# Reading a minibinder interface on adenosylcobinamide kinase

Target, adenosylcobinamide kinase from Eubacteriales: MSKTILITGGAASGKSRWAVSYFAACDYVLYLRTSDAVDADTMHRIEYGNKQNYVEWDIKTNVTSAPASYFTDHKFVIFDSLAAYTSNTIKEMCPDASAMTDELKKEIEKKIIGDVTEMYDTIMVKDGSMIIITLETGFSVTPADPAQAAFREILGAVNQRIANMSNEVYLSASGIQFNIK

Starting minibinder, 73 residues: SIDAMVQQYADAMRELEAMRPLTLTLFGGSEETRNGFIDQLEEARSKLEAAKAAGNKQAQEVIDMVEELIAGV

The site centers on the target's last strands, from V169 to K181. They present the nonpolar side chains of L171, A173, I176, F178 and I180, with S174 in the turn between the strands and F139 in a nearby loop. The binder meets this surface with its first two helices.

Every structure and outcome here reflects how a predictive model sees the interface, and none comes from an experiment. Each design makes one edit to the incumbent, the best design so far, which is initially the starting sequence.

## 1. A18L

What happens when A18, in helix 1, grows into leucine?

Predicted affinity is about unchanged, and the incumbent stays. Alanine only grazes target F139, whereas leucine rests against it. Meanwhile, binder Q8 stops packing against target S174, so the gain and loss may offset each other.

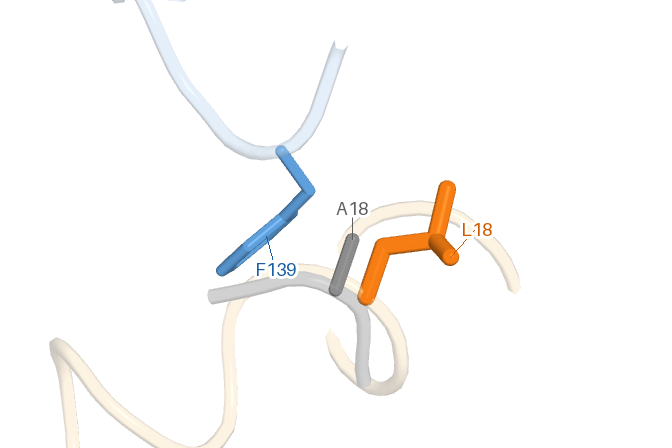
A18L beside target F139, with the old side chain gray, the new one orange and the target blue. Each close-up shows one of several predicted models, with close polar atoms joined by dashes; a bond that most other predictions lack is treated as absent in the text.

## 2. L41R

How does the design fare with arginine replacing L41 in helix 2?

It is a far poorer predicted binder, so leucine remains. L41 has only a glancing contact with target F178, and the variant cannot be placed reliably on the target. A charge here may disturb the binder's own packing, but there are no dependable new contacts to judge by.

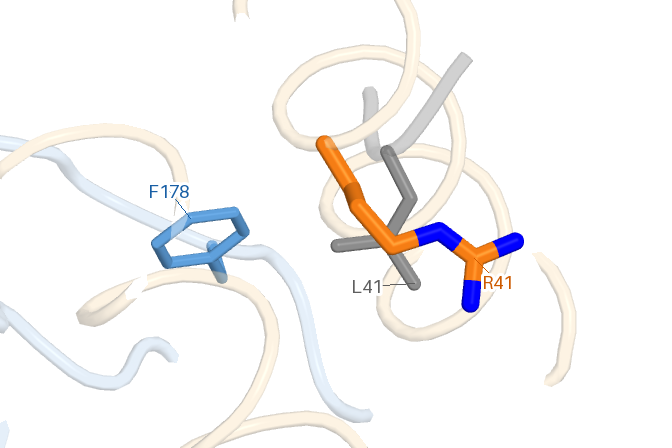
L41R near target F178, with the variant laid onto the earlier design's pose.

## 3. L22A

What follows from trimming L22, in helix 1, to alanine?

Predicted affinity increases greatly, and this design becomes the incumbent. Leucine just brushes target I180, and alanine has no consistent partner, but the binder shifts its pose. Binder D11 gains a backbone hydrogen bond to target S174, L16 reaches target A173, and E32 meets target K181. Binder Q8, L26 and T33 give up packing against target S174, K181 and N179, respectively. Removing bulk plausibly lets the whole binder settle more favorably.

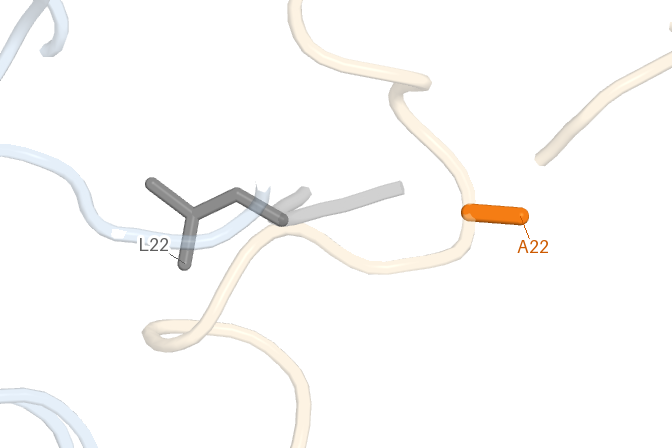
L22A, with the old binder laid onto the new pose.

## 4. A18M

With A22 in place, what does methionine do at binder position 18?

Predicted affinity decreases, and A18 is kept. Alanine skims target F139, while the longer methionine makes only faint contact with target G138 and F139. As with leucine earlier, extra size brings no benefit, though these contacts do not explain the decline.

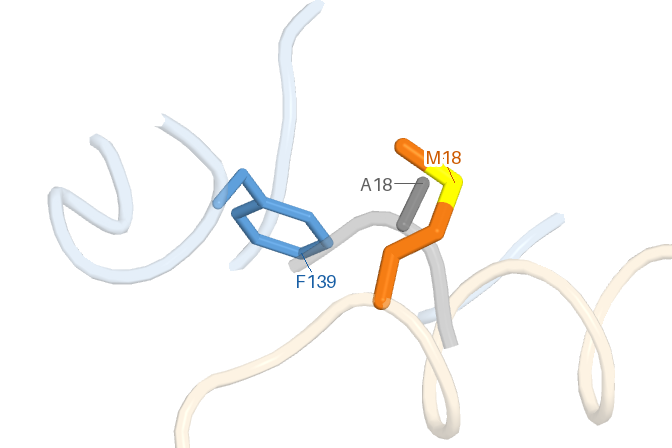
A18M beside target F139.

## 5. Q40F

Suppose Q40, in helix 2, becomes phenylalanine. What is the effect?

The result is a much poorer predicted binder, and the edit is dropped. Glutamine lies against target F178 and N179, but phenylalanine keeps only F178. Glutamine's amide can also hydrogen-bond to the target's strand backbone, as it does in the starting design. A nonpolar ring cannot, which may add to the cost.

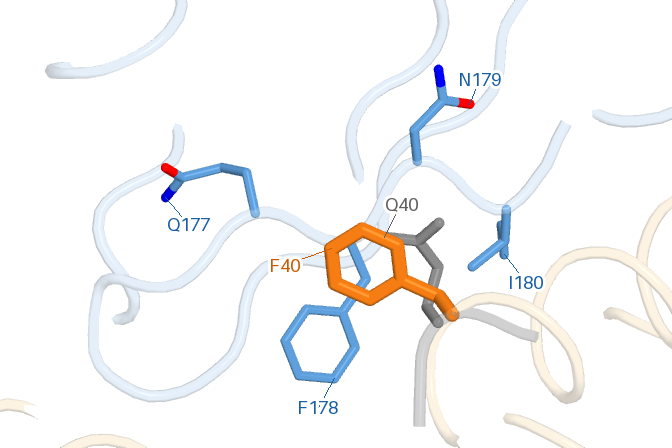
Q40F alongside target Q177, F178, N179 and I180.

## 6. M13I

Does exchanging M13 for isoleucine in helix 1 change anything?

Predicted affinity holds roughly level, so the incumbent keeps methionine. M13 reaches target F178, while the shorter, branched isoleucine makes no lasting contact with the target. This particular contact appears dispensable, perhaps because other binder residues also cover F178.

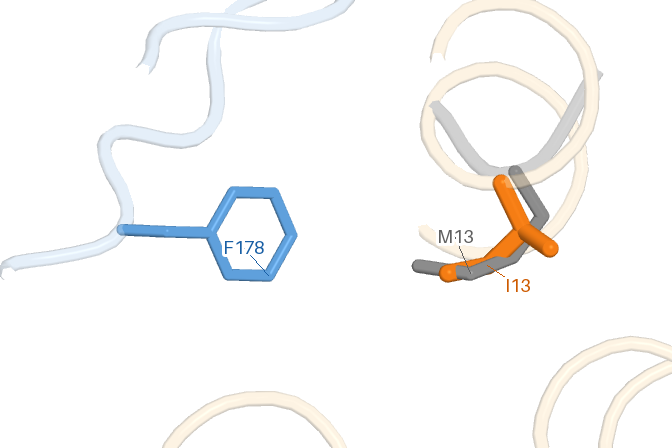
M13I near target F178.

## 7. E15Q

What comes of turning E15, in helix 1, into glutamine?

This is a poorer predicted binder, and E15 stays. Glutamate sits against target A173 and hydrogen-bonds to both the backbone and side chain of target S174. Glutamine preserves all of that and adds packing against S174. The edit removes a negative charge, but the contacts themselves leave the loss unexplained.

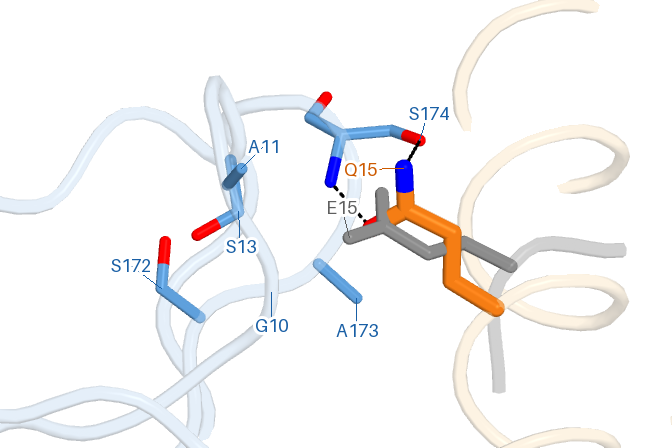
E15Q among target G10, S13, A173 and S174.

## 8. G36F

How does placing phenylalanine at G36, in helix 2, turn out?

Predicted affinity decreases, leaving the incumbent as it is. Glycine scarcely meets target N179 and I180, whereas the ring lies against target I180 and K181. Binder E15 also gains target F139, but E32 loses target K181 and F37 loses target L171. The ring seems to win its contacts at its neighbors' expense.

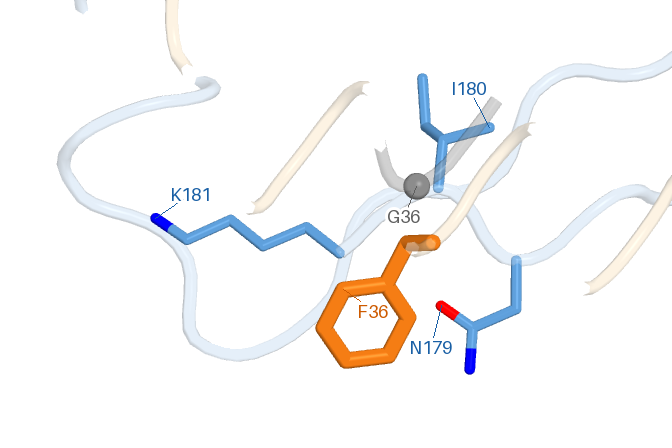
G36F beside target N179, I180 and K181.

## 9. E15Y

What if binder E15 becomes tyrosine?

Predicted affinity decreases sharply, and the edit is set aside. Tyrosine contacts target L171 and A173 and hydrogen-bonds to the backbone of target G10, but glutamate's bonds to target S174 are gone. The pose shifts, separating binder D11, L16 and E32 from target S174, A173 and K181, respectively. New contacts from binder F37 and Q40 evidently do not compensate. The ring is probably too bulky to serve the S174 turn.

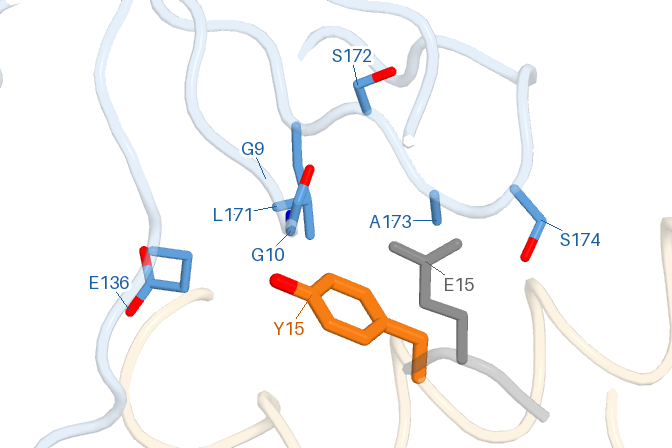
E15Y among target G10, L171, A173 and S174.

## 10. E15N

Where does asparagine at binder position 15 leave the design?

It is a poorer predicted binder than the incumbent, which retains glutamate. Asparagine only brushes target A173 and S174 and forms none of glutamate's hydrogen bonds. Polarity alone seems insufficient: the polar group probably needs a suitable geometry to engage the turn.

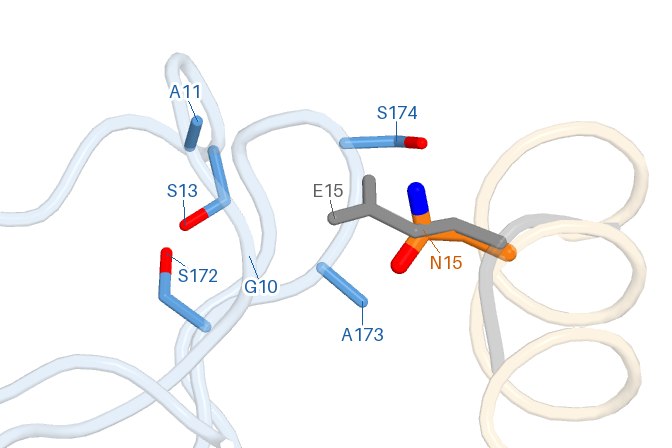
E15N near target G10, S13, A173 and S174.

## 11. D39R

What does reversing a charge in helix 2, with D39R, do?

Predicted affinity increases, and R39 joins A22 in the incumbent. Neither aspartate nor arginine holds a persistent contact with the target, so direct contacts do not explain the gain. Longer-range electrostatics or arginine's greater tendency to form a helix could contribute.

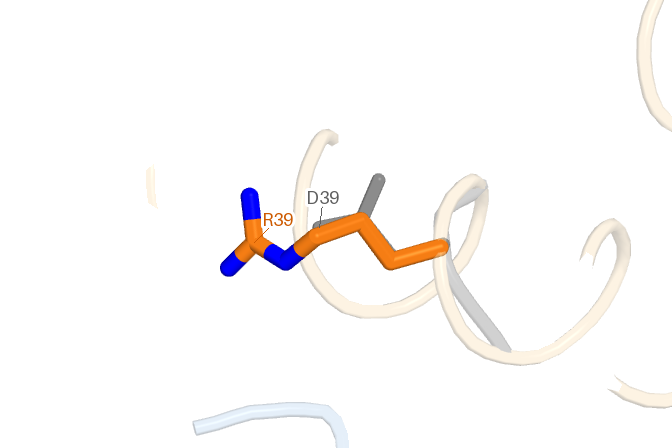
D39R, with no target residue close enough to be drawn.

## 12. Y9G

How does the design respond when Y9, in helix 1, is reduced to glycine?

It becomes a poorer predicted binder, so tyrosine stays. The ring spans target I176 and F178, while glycine hardly reaches I176. Binder M19 gains contact with target L171, and T25 gains a hydrogen bond to the backbone of target G156. These apparently cannot make up for uncovering the nonpolar patch.

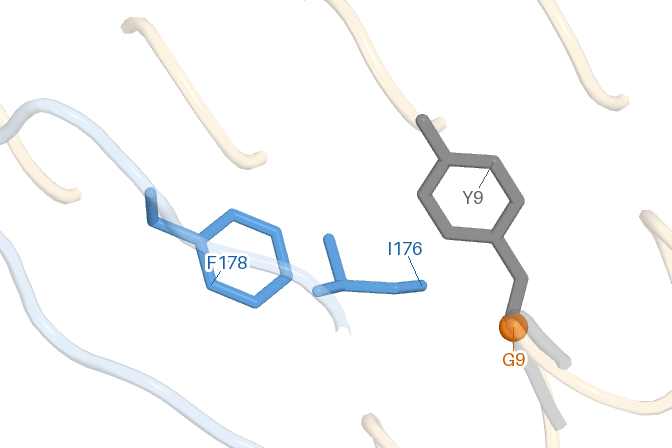
Y9G beside target I176 and F178.

## 13. E15L

What is the outcome with leucine in place of binder E15?

There is a large decrease in predicted affinity, and the incumbent stands. Leucine lies against target F139 and A173, but its side chain cannot hydrogen-bond to target S174. The binder moves, and among other changes D11 loses its bond to S174 and L16 leaves target A173. As with tyrosine, added nonpolar contact seems a poor trade for the polar links to the turn.

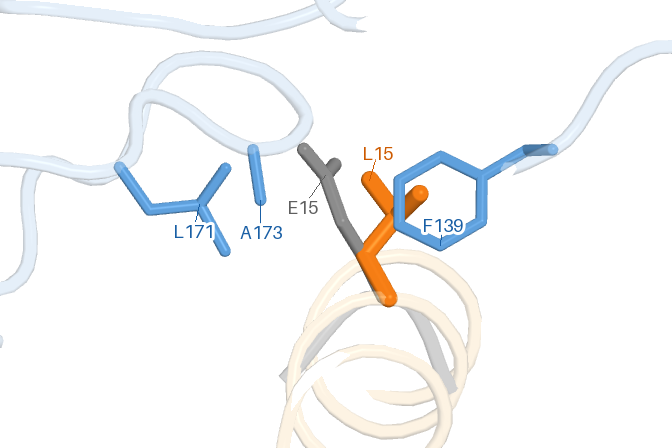
E15L near target F139, L171 and A173, with the old binder laid onto the new pose.

## 14. L16W

What results from enlarging L16, in helix 1, to tryptophan?

The design is a far poorer predicted binder, and L16 is retained. Leucine nestles among target L171, A173 and F178. Tryptophan keeps L171 and reaches target I180, but abandons the others. Binder F27 and F37 gain contacts while A12, T25 and E32 lose some, which suggests that the large ring does not fit the space leucine fills.

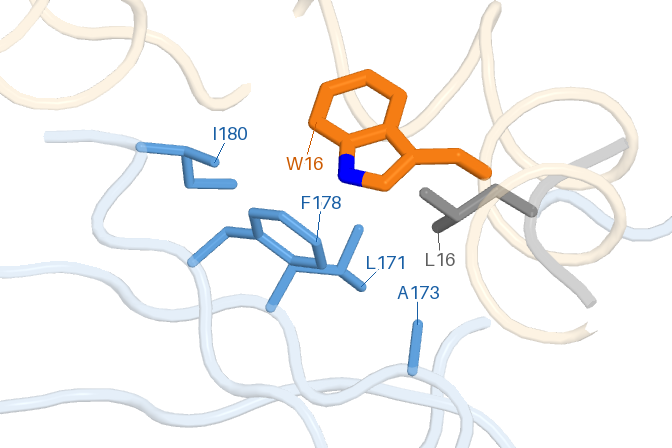
L16W among target L171, A173, F178 and I180.

## 15. Y9I

How does isoleucine compare with tyrosine at binder position 9?

Predicted affinity decreases steeply, so Y9 remains. Isoleucine loses target F178 and only grazes target I176. Binder A12 also loses F178, amid other rearrangements. Taken with Y9G, this suggests that the ring's reach matters more than nonpolar character alone. The contacts at position 9 do not show why isoleucine costs more than glycine.

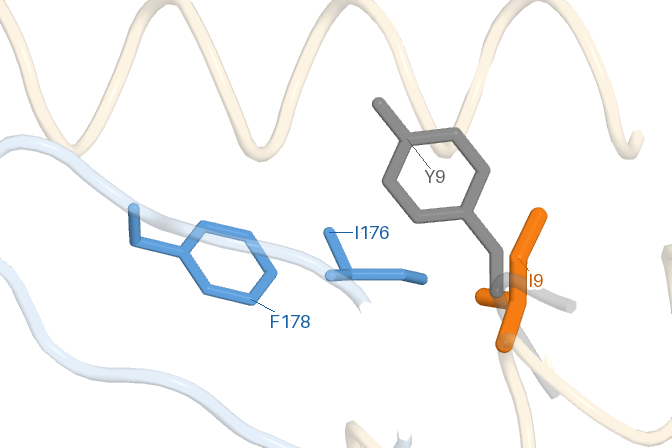
Y9I beside target I176 and F178.

## 16. Q8W

What happens if tryptophan takes the place of Q8 in helix 1?

Predicted affinity decreases, and the edit is not carried forward. Both residues hydrogen-bond to the backbone of target S174 and lean on target I176. Tryptophan adds target G175, and binder A12 gains I176. The contacts give no clear reason for the decline, a reminder that more contact need not mean a better design.

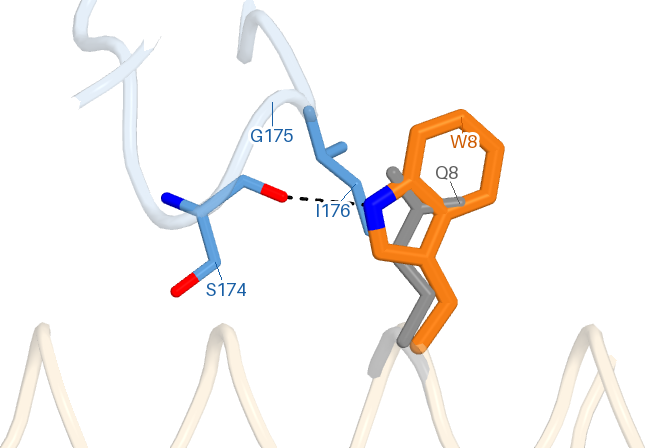
Q8W alongside target S174, G175 and I176.

## 17. T33L

How does swapping T33 for leucine in helix 2 play out?

The design is a better predicted binder and becomes the incumbent. Threonine contacts only target K181, whereas leucine also reaches target V169 and I180. Binder T25 loses its contact with target G156. The longer, nonpolar side chain probably suits this hydrophobic surface, and leucine also tends to favor a helix more than threonine does.

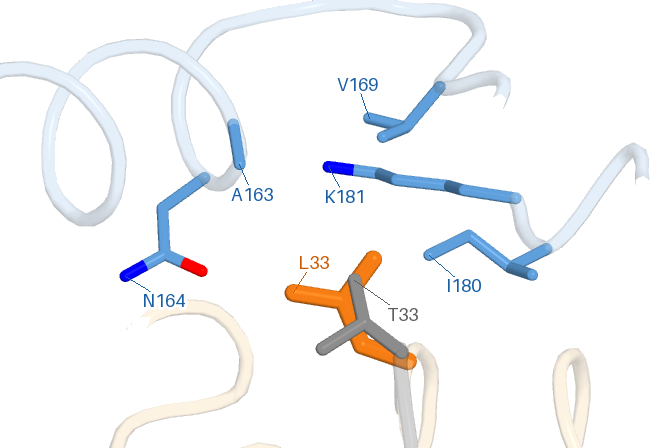
T33L among target A163, N164, V169, I180 and K181.

## 18. E15T

With L33 in place, what does threonine do at binder position 15?

Predicted affinity stays about the same, and the incumbent keeps E15. Threonine preserves the packing against target A173 and the hydrogen bond to the side chain of target S174, though not the bond to its backbone. In this background, at least, neither a negative charge nor that backbone bond appears essential.

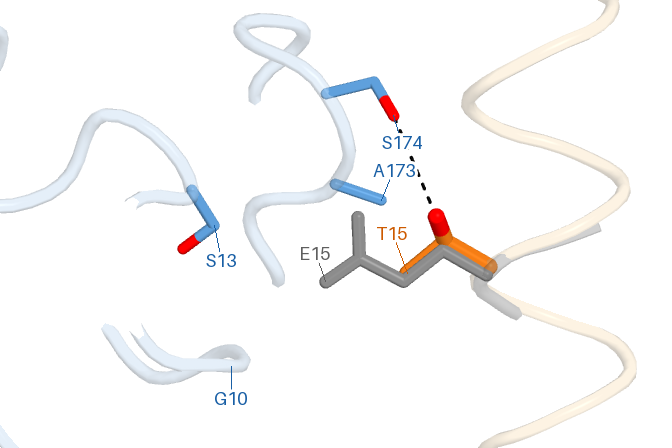
E15T near target G10, S13, A173 and S174.

## The resulting design

The best design overall carries L22A, D39R and T33L. It is a far better predicted binder than the start, and its interface is modelled with confidence.

Final sequence: SIDAMVQQYADAMRELEAMRPATLTLFGGSEELRNGFIRQLEEARSKLEAAKAAGNKQAQEVIDMVEELIAGV

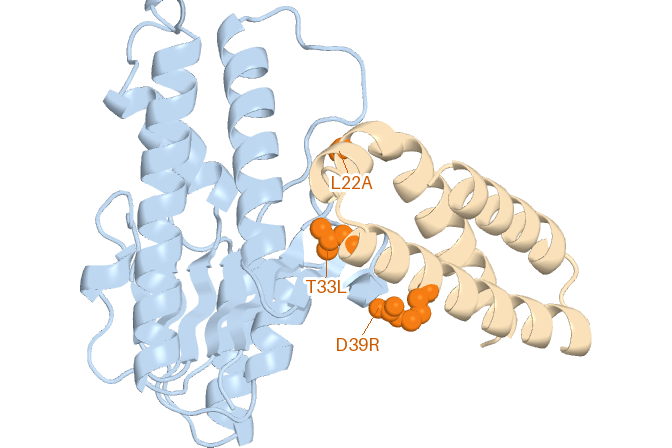
The whole final complex, with the target pale blue, the binder pale orange and the side chains from L22A, T33L and D39R as orange spheres.

## What this target wants from a binder

The predictions favor well-fitted nonpolar side chains over the target's strands: an aromatic ring at binder position 9 across target I176 and F178, leucine at 16 among target L171, A173 and F178, and leucine at 33 against target V169 and I180.

They also favor polar partners around that patch. Binder Q8 and the backbone of D11 engage target S174, as does position 15, where glutamate and threonine do comparably well but glutamine and asparagine fall short. Binder Q40 supplies an amide for the backbone of target N179. Alanine at 22, which lies against target G138 in the final model, and arginine at 39 seem to help indirectly.

The predictions disfavor tyrosine or leucine at binder position 15, glycine or isoleucine at 9, tryptophan at 8 or 16, phenylalanine at 36 or 40, methionine at 18 and arginine at 41. Added bulk is usually unhelpful here, especially when it displaces contacts with the target's strands or its S174 turn.